# Side-chain replacements in a minibinder against a Rhodobacterales peroxiredoxin

A loop methionine, set beside an aspartate and just ahead of an alanine-rich helix, was the most distinctive residue of this site. It belonged to the target, a glutathione-dependent peroxiredoxin from Rhodobacterales. All structures and binding outcomes described here came from a computational model, and none was measured.

Target sequence: MTISVGDRLPQATFLTLGPDGPEEVTAERFFGAGRAVLIGMPGAFTGTCSSAHLPSVVAAMEQIRARGVDRVAVVTVNDPFVLDAWSRAHGAAEAGVTMLADADAAFTRAMGLVFSAPQRGLIDRSVRYAAIIDDGVVTELDVEQGRGTCDMTGGAAILAKL

Starting binder, 83 residues: MSEEEKQRLLFSVVNEALLIYLKAKQTSKKEENIEILKELEGLVKDHKEELSQYFDEENENFKNAIKTFDELIEELKEIIKEQ

Folding the sequences together gives this model.
């Protein structure tokens, strides 16, 4: 079943990388109160994610905050170590983007937004999407129809929702 | 163009403006940021006429794009002013 506008986010536990290793962050803690931006991507260090999608979100962070949102998360099906390295490579943490590892794809599967392309080495990964979450409820959602574009899910599209 | 193609064009220009602006977060040098401001203003000038062919001035996405361009330019001017 695929998540729709009006649905509450599924319960989930993500991993982040803290000073002493992986730390848990629940979906309720991050998204359960107030307004947040949730962005799903196929994975760290992949082409479009690295060249366009993440950089456009990072570039938009000051404007996103100016529009009243300071909680912005990128979710991928990666371990938290890979996600931390990718975040540092793009200045995402410095900009205030939180990287949430959905390491076992449980959240992505519960959202109904999983895909696989085994010939490309991508198993149980997130499709590209961007959402506004209000008090744990999806209030805006765009899902990319193609693999190689983020026009509808990048920084510009996020700002248009705010 | 289809409505989807117009919207994708609009967002692609806004994303390009965001990426130009991101360069300002990667330098502390006033001279570099003056050149980045020129690049940003040039992008906006060059594309405003093209976008006006596809969007009337009351279109919400177009208004949001103009607002974003103005905000990025103003923020970059403030960065330069503080340097």
């Amino acid at each position: 079943m695929t998540i729709s506008v009006g649905d509450r986010l599924p319960q989930a536990t993500f991993l982040t990388l803290g000073p002493d290793g992986p730390e848990e962050v629940t979906a309720e803690r991050f998204f359960g109160a107030g307004r947040a931006v949730l962005i799903g991507m196929p994975g760290a260090f992949t082409g479009t994610c690295s060249s366009a999608h993440l950089p456009s979100v990072v570039a938009a962070m000051e404007q996103i905050r100016a529009r009243g949102v300071d909680r912005v998360a990128v979710v991928t099906v990666n371990d938290p170590f890979v996600l931390d390295a990718w975040s540092r490579a793009h200045g995402a943490a410095e900009a205030g983007v939180t990287m949430l590892a959905d390491a076992d794809a449980a959240f992505t599967r519960a959202m109904g937004l999983v895909f696989s392309a085994p010939q490309r080495g991508l198993i149980d990964r997130s499709v590209r999407y961007a959402a506004i979450i209000d008090d744990g409820v999806v209030t805006e959602l765009d899902v990319e129809q193609g693999r190689g574009t983020c026009d509808m899910t990048g920084g510009a599209a996020i700002l248009a929702k705010l | 163009m289809s409505e989807e193609e117009k919207q994708r064009l609009l967002f692609s220009v806004v994303n390009e403006a965001l990426l130009i602006y991101l360069k300002a977060k990667q330098t502390s040098k006033k001279e570099e940021n003056i050149e980045i401001l020129k690049e940003l203003e040039g992008l906006v000038k060059d594309h405003k006429e093209e976008l006006s062919q596809y969007f009337d001035e009351e279109n919400e996405n177009f208004k949001n794009a103009i607002k974003t361009f103005d905000e990025l330019i103003e923020e970059l001017k403030e960065i330069i002013k503080e340097q």

The binder's first helix ran from the target's Asp151 and Met152, across Ala156 and Ala59, to Glu62. Its third helix lay alongside, facing the target's Gln63 and Arg67. Each round made replacements in the best design so far, the baseline, and was compared with it.

## Round 1: K25G+N64V+T68A+L72M

The binder's Lys25, on the first helix, formed a salt bridge with the target's Glu62. On the third helix, Asn64 and Thr68 hydrogen-bonded to the target's Arg67, and Leu72 grazed its Gln63. With all four replaced, predicted affinity fell sharply, and the baseline stayed. No reliable pose emerged. The lost polar partners and a helix-weakening glycine were plausible causes, but their effects could not be separated.

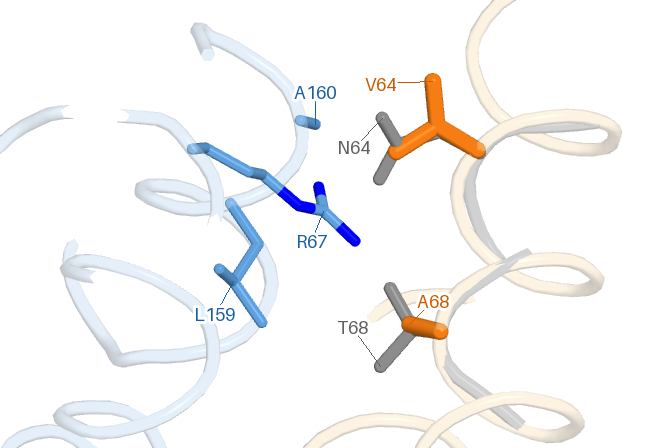
N64V and T68A laid onto the baseline pose near Arg67, Leu159 and Ala160, with old side chains gray, new ones orange and target residues blue. These views use one predicted model apiece and draw its polar contacts as dashes; the text counts only contacts that most of the models share.

## Round 2: L22K

Leu22, on the binder's first helix, rested against the target's Ala59. Lysine there brought a steep fall in predicted affinity and was discarded. The model could not place this variant with confidence. The likely difficulty was a charge pressed against a largely nonpolar surface.

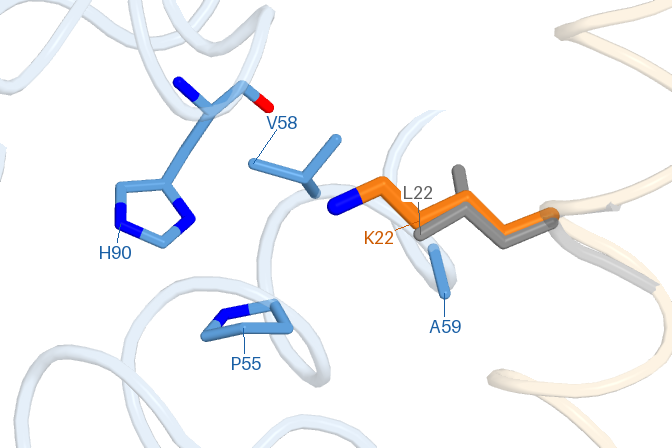
L22K laid onto the baseline pose near the target's Pro55, Val58, Ala59 and His90.

## Round 3: N64F

Phenylalanine replaced the binder's Asn64, a hydrogen-bond partner of the target's Arg67. Predicted affinity was essentially unchanged, so asparagine stayed. The ring packed against the target's Ala156, Leu159 and Ala160. Meanwhile the binder's Thr68 and Glu71 lost their bonds to that arginine, and Leu18 left the target's Gly155. New packing appeared to offset the lost contacts.

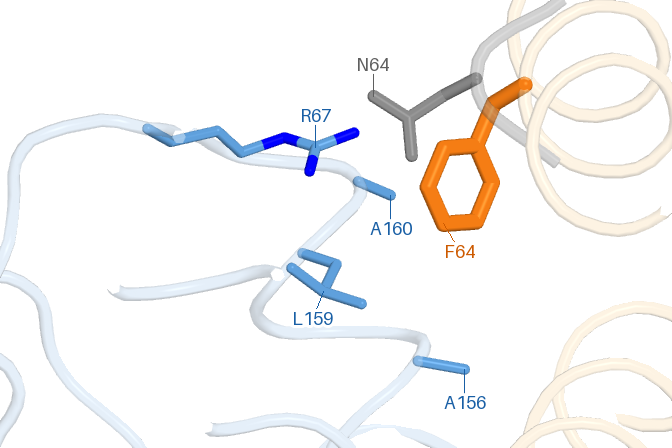
N64F with the target's Arg67, Ala156, Leu159 and Ala160.

## Round 4: N15D

Asn15, in the binder's first helix, hydrogen-bonded to the backbone of the target's Ala156. On its replacement by aspartate, predicted affinity fell a long way, and the baseline was kept. Aspartate still bonded to the target backbone, at Gly155 and Ala156, but it sat close to the target's Asp151. Repulsion between the acids, with the cost of burying a charge, probably outweighed those bonds.

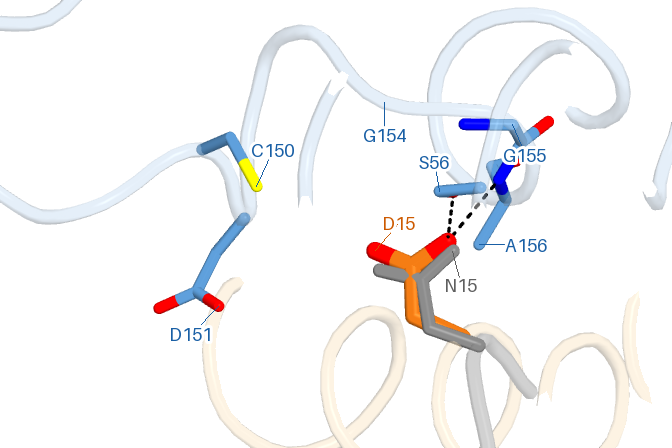
N15D with the target's Asp151, Gly155, Ala156 and their neighbors.

## Round 5: R8W+L18S+L19W+E75H

On the binder's first helix, Arg8 formed salt bridges with the target's Glu144 and Asp151 and leaned on Met152. Leu18 covered the target's Ala59, Ala60 and Gly155, while Leu19 covered Pro55 and Ser56. The binder's Glu75, on the third helix, lay near the target's similarly charged Glu62.

Predicted affinity fell heavily, and the set was dropped. No dependable pose was found. Two bulky tryptophans and a small polar serine may have spoiled the fit of the first helix, though no single replacement could be blamed.

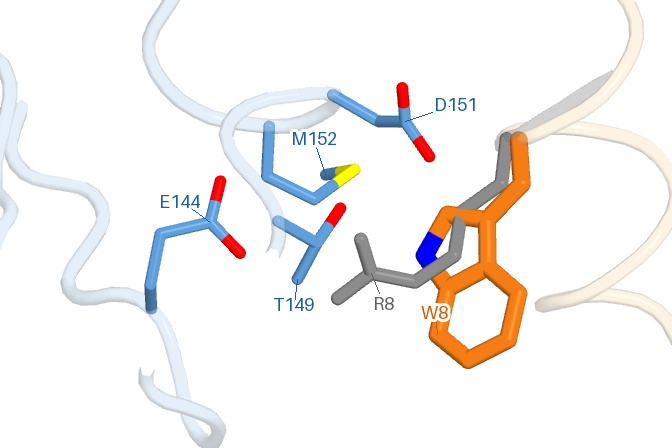
R8W laid onto the baseline pose near the target's Glu144, Thr149, Asp151 and Met152.

## Round 6: R8Y

Tyrosine alone replaced the binder's Arg8, which paired with the target's Glu144 and Asp151. The result was a large fall in predicted affinity, so arginine remained. Tyrosine packed on the target's Arg147, Asp151 and Met152, without the salt bridges. A rigid, neutral ring seemed to suit this acidic loop less than a flexible, positive side chain.

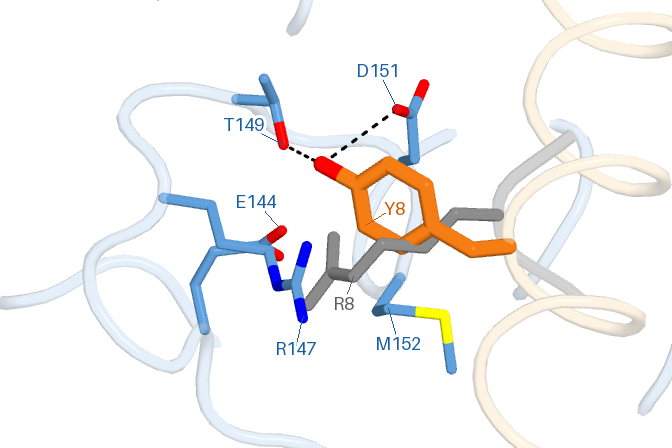
R8Y with the target's Glu144, Arg147, Thr149, Asp151 and Met152.

## Round 7: F11N+T27S+N64F+E75Y

The binder's Phe11, on the first helix, spread over the target's Met152, Ala156, Ala157 and Ala160. Thr27, in a binder loop, had no lasting contact. The binder's Asn64 bonded to the target's Arg67, and its Glu75 sat near the target's Glu62. Together the replacements made predicted affinity fall sharply, and none was kept.

Asn11 bonded to the backbone of the target's Asp151 and still touched Ala156 and Ala157, but not Met152 or Ala160. Ser27 remained clear, Phe64 met the target's Arg67, Leu159 and Ala160, and Tyr75 met its Gln63. Since N64F alone had been neutral, losing the ring at 11 was a reasonable but unproven explanation.

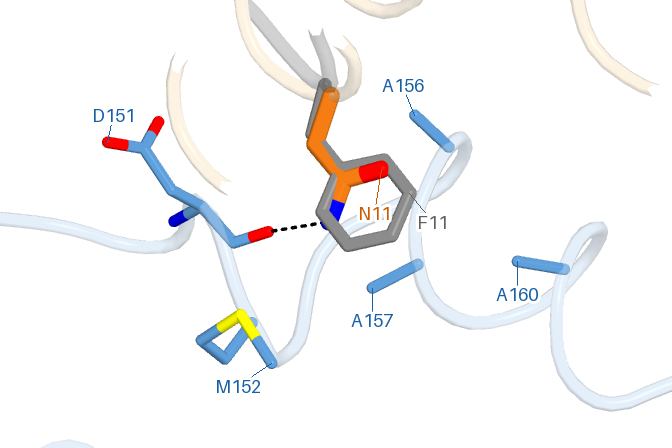
F11N with the target's Asp151, Met152, Ala156, Ala157 and Ala160.

## Round 8: E75L

Leucine replaced the binder's Glu75, whose negative charge lay close to the target's Glu62. Predicted affinity rose, and E75L entered the baseline. Leucine only brushed Glu62, so relief of repulsion was a likelier cause than its own packing. Elsewhere, the binder's Phe11 gained contact with the target's Asp151, Asn64 reached its Ala160, and Glu71 hydrogen-bonded to its Gln63.

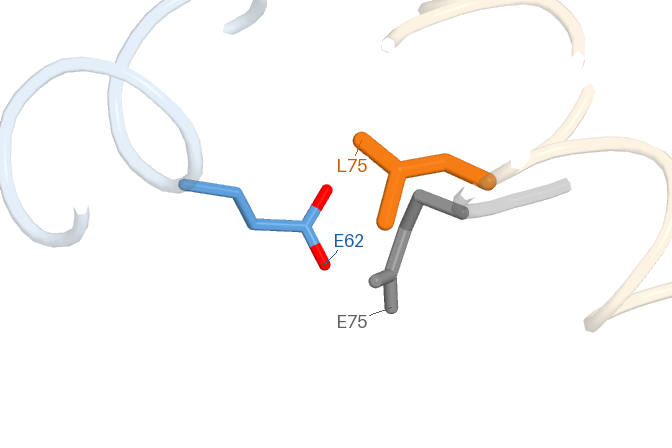
E75L beside the target's Glu62.

## Round 9: S12K

Ser12, on the binder's first helix, lay just within reach of the target's Asp151. With lysine there, predicted affinity held level, and the baseline stood. Lysine also only skimmed Asp151 and formed no salt bridge, suggesting a peripheral position. The binder's Asn64 lost its contacts with the target's Leu159 and Ala160 at no evident cost.

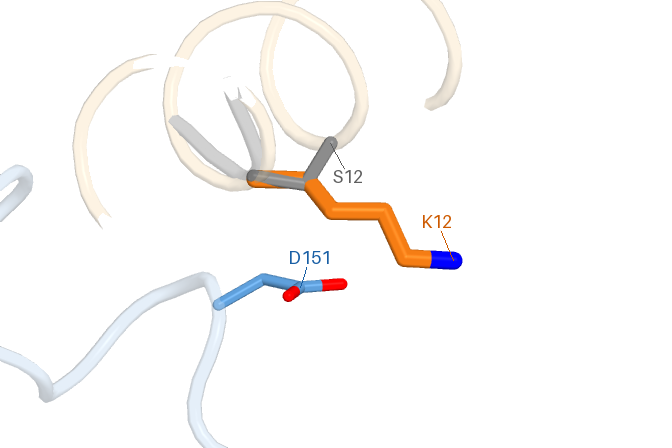
S12K beside the target's Asp151.

## Round 10: V14D

The binder's Val14, on the first helix, packed against the target's Ala156. Predicted affinity fell far with aspartate in its place, so valine was retained. The variant had no trustworthy pose. An alanine methyl group offers nothing to a carboxylate, which probably would have had to shed water without gaining a partner.

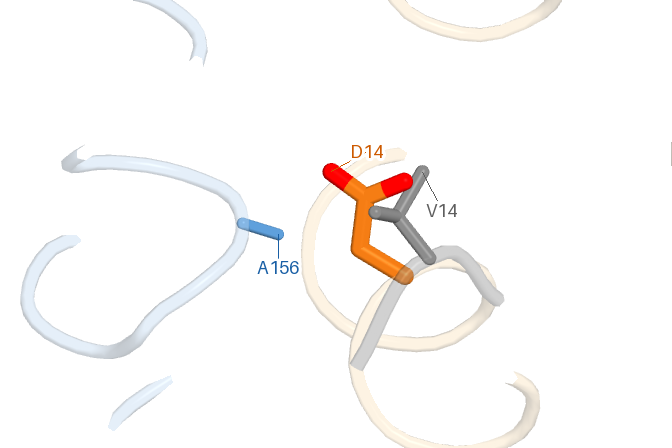
V14D laid onto the baseline pose beside the target's Ala156.

## Round 11: N15L

In this baseline, the binder's Asn15 bonded to the backbone of the target's Gly155 and Ala156 and also packed on Ala156. Leucine caused a steep fall in predicted affinity and was set aside. The complex could not be modelled confidently. Leucine cannot form side-chain hydrogen bonds, and aspartate had formed them but added a charge, so the position appeared to need a neutral polar group.

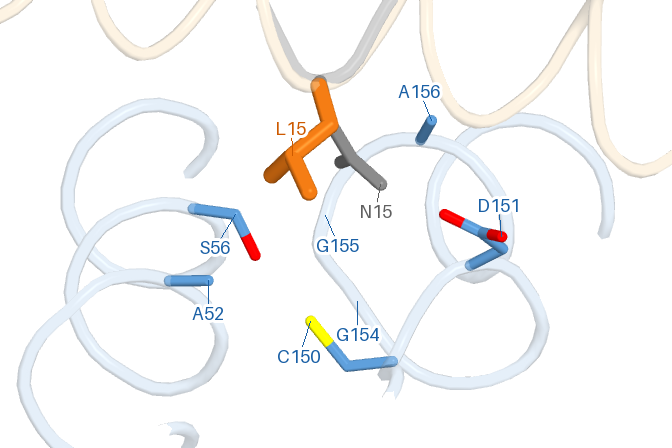
N15L laid onto the baseline pose near the target's Ser56, Asp151, Gly155 and Ala156.

## Round 12: L19F

Phenylalanine replaced the binder's Leu19, which lay on the target's Pro55 and Ser56. Predicted affinity fell, and leucine stayed. The ring kept those contacts and added the target's Ala59. The binder's Arg8, Leu18 and Tyr21 also gained contacts, but Asn15 and Leu18 both lost the target's Gly155, and Phe11 lost its Asp151. The larger side chain may have nudged the helix out of its seat.

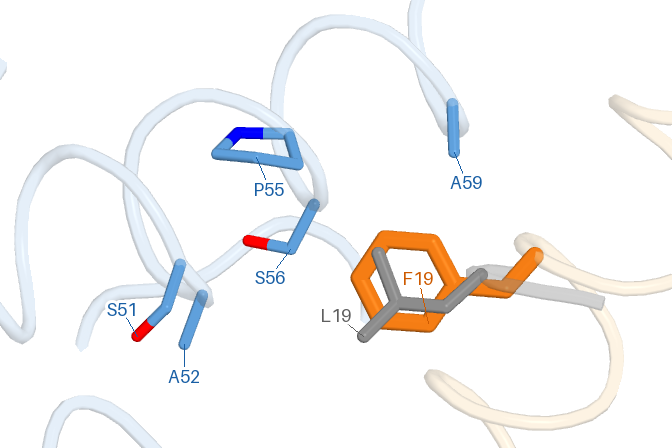
L19F with the target's Ser51, Ala52, Pro55, Ser56 and Ala59.

## Round 13: L19E

The same binder leucine, packed on the target's Pro55 and Ser56, became glutamate. A large fall in predicted affinity followed, leaving the baseline in place. Glutamate made only glancing contact with the target's Ser56 and Ala59. The binder's Asn15 and Leu18 again lost the target's Gly155, and Leu22 lost its Pro55, although Leu18 reached its Leu159. Both variants suggested that position 19 needed a nonpolar side chain of moderate size.

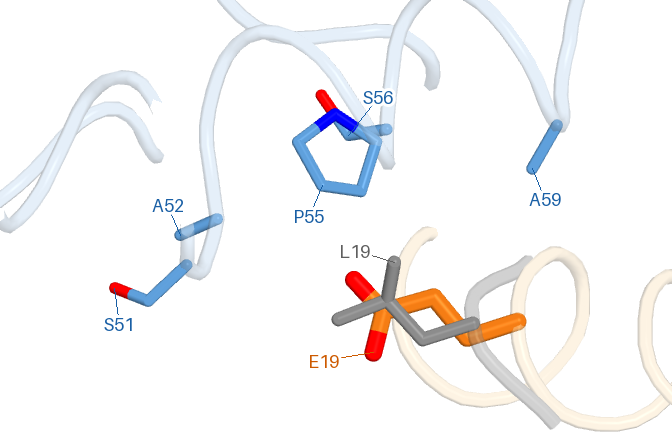
L19E with the target's Ser51, Ala52, Pro55, Ser56 and Ala59.

## Round 14: Q7R+V14E+N64H+E71P

On the binder's first helix, Gln7 touched the target's Met152 and Val14 its Ala156. On the third, Asn64 bonded to the target's Arg67 and Leu159 backbone and packed on Ala160, while Glu71 engaged the target's Gln63 and Arg67. Predicted affinity fell drastically, and all four were discarded. No convincing pose resulted. The acid at 14 echoed V14D, and proline could have disrupted the third helix, but neither was isolated.

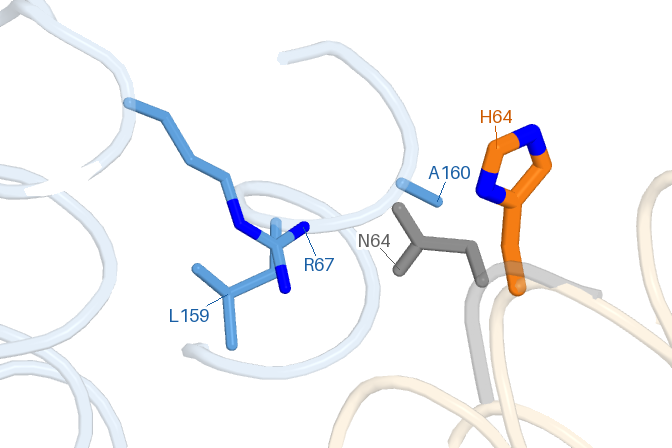
N64H laid onto the baseline pose near the target's Arg67, Leu159 and Ala160.

## Round 15: R8K

Lysine replaced the binder's Arg8, which formed salt bridges with the target's Glu144 and Asp151 and packed on Asp151 and Met152. Predicted affinity scarcely moved, and arginine was kept. Lysine preserved the packing but not the salt bridges, so those particular bonds seemed dispensable. Set against R8Y, this pointed to positive charge or a slender, flexible shape as the useful property.

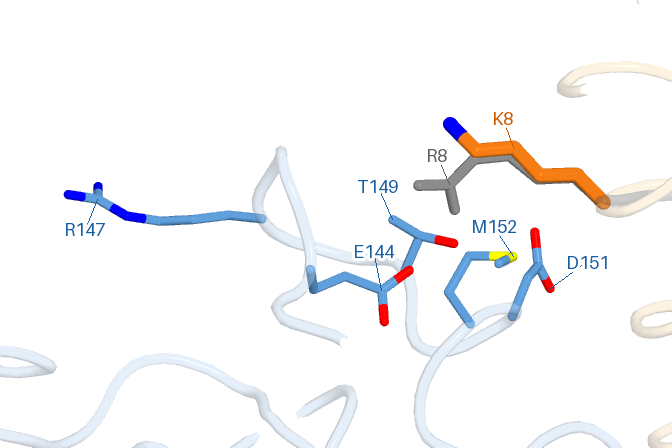
R8K with the target's Glu144, Arg147, Thr149, Asp151 and Met152.

## Round 16: R8Y+F11R+L19Q+K67P

The binder's Arg8 paired with the acids of the target loop, Phe11 covered the target's Asp151, Met152 and nearby alanines, and Leu19 lay on its Pro55 and Ser56. The binder's Lys67, on the third helix, touched the target's Arg67 despite their like charges. With these four replaced, predicted affinity fell steeply, and the baseline held.

Tyr8 packed only on the target's Asp151. Arg11 gained a salt bridge and backbone bond to that residue but left the target's Met152, Ala156 and Ala160. Gln19 made faint contact, Pro67 made no lasting one, and the binder's Asn15 lost its bonds to the target backbone. R8Y had been costly alone, so the share of the others was unclear.

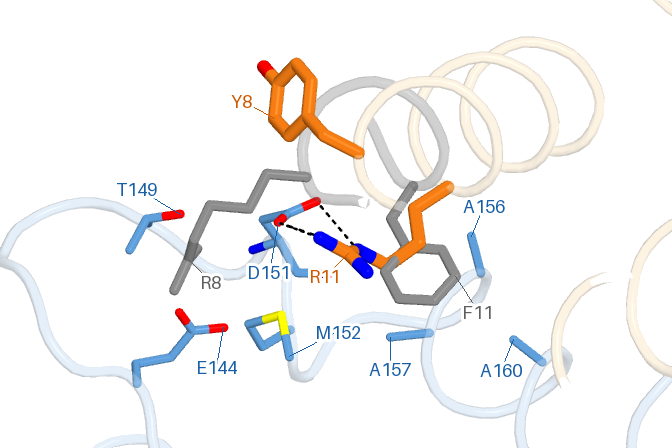
F11R and R8Y with the target's Glu144, Asp151, Met152, Ala156, Ala157 and Ala160.

## Round 17: T68V

Thr68, on the binder's third helix, hydrogen-bonded to the target's Arg67 and, through its backbone, to Gln63. Valine, of nearly the same shape, made predicted affinity rise and joined E75L in the baseline. It kept the backbone bond and packed on the target's Leu159. The binder's Asn64 lost its hydrogen bonds to the target's Arg67 and Leu159. A methyl group against leucine was apparently worth more than these polar contacts.

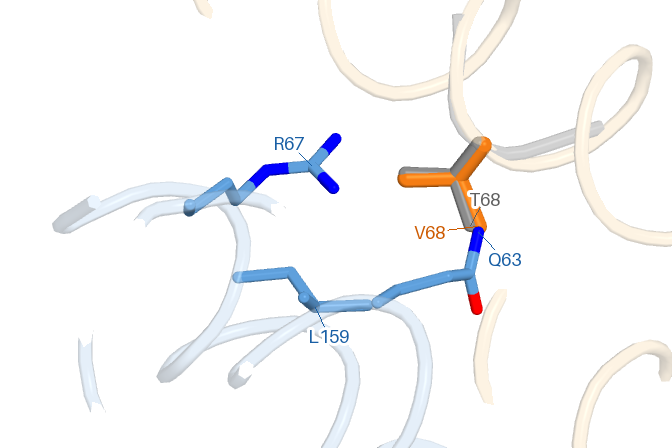
T68V with the target's Gln63, Arg67 and Leu159.

## Round 18: Q7L+L22H+Q26M+L72D

On the binder's first helix, Gln7 packed on the target's Met152, Leu22 covered its Pro55 and Ala59, and Gln26 had no persistent contact. The binder's Leu72, on the third helix, rested on the target's Gln63. Predicted affinity rose, and all four replacements were carried forward.

Leu7 only grazed the target's Met152. His22 packed on the target's Pro55, Val58 and His90 and bonded to the His90 backbone, while Met26 reached His90 and Gly91. Asp72 hydrogen-bonded to the target's Gln63. The binder's Leu18, Leu19 and Tyr21 gained packing, whereas Arg8 lost its salt bridge to the target's Asp151, and Asn64 and Val68 also gave up contacts.

Extending the interface to the target's His90 was a plausible source of the gain, though no replacement was isolated. Unlike lysine at 22, histidine could offer a hydrogen bond while remaining largely uncharged.

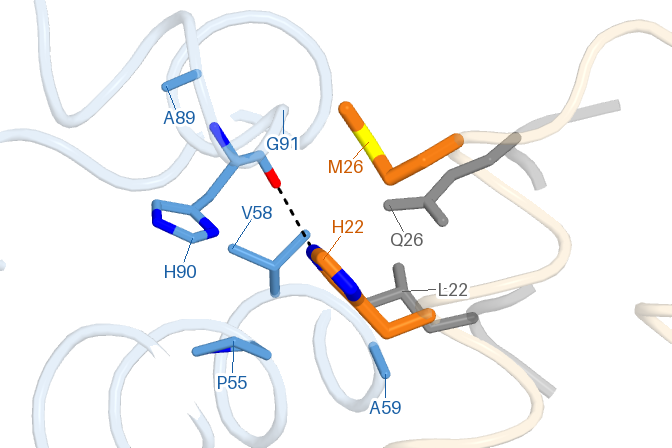
L22H and Q26M with the target's Pro55, Val58, Ala59, Ala89, His90 and Gly91.

## The overall best design

The best design came from round 18 and carried Q7L+L22H+Q26M+T68V+L72D+E75L. Its predicted affinity had risen far above that of the starting binder, and its interface was modelled with confidence.

Final sequence: MSEEEKLRLLFSVVNEALLIYHKAKMTSKKEENIEILKELEGLVKDHKEELSQYFDEENENFKNAIKVFDEDIELLKEIIKEQ

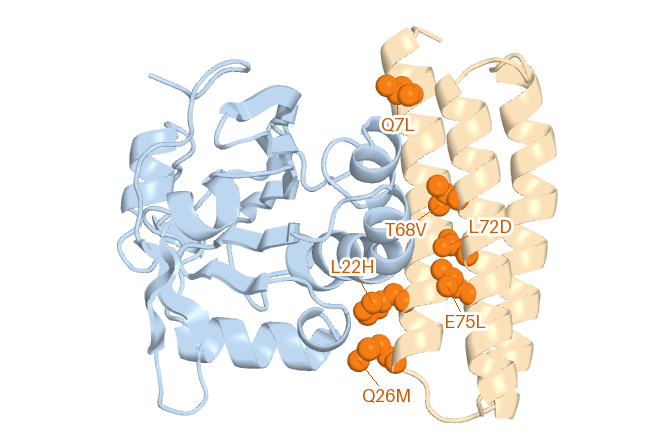
The whole final complex, with the target pale blue, the binder pale orange and the side chains that differ from the start as orange spheres.

## What the predictions favored for this target

The binder's first helix carried most of the interface. The predictions favored a nonpolar Val14 against the target's Ala156, a neutral Asn15 bonded to its Gly155 and Ala156 backbone, and a medium-sized Leu19 on its Pro55 and Ser56. Position 8 took arginine or lysine beside the acidic loop. The binder's Phe11 and Leu18 covered the alanine-rich surface, and Lys25 paired with the target's Glu62, although these three were only ever replaced in groups.

At the edges, the predictions favored valine at binder position 68 against the target's Leu159, and leucine over glutamate at 75 near the target's Glu62. The binder's His22 and Met26 by the target's His90, and Asp72 by its Gln63, were supported only as part of a set. Binder positions 12 and 64 each tolerated a quite different side chain.

The binder replacements to avoid, on these predictions, were acids at 14, 15 and 19, lysine at 22, leucine at 15, and aromatic rings at 8 and 19.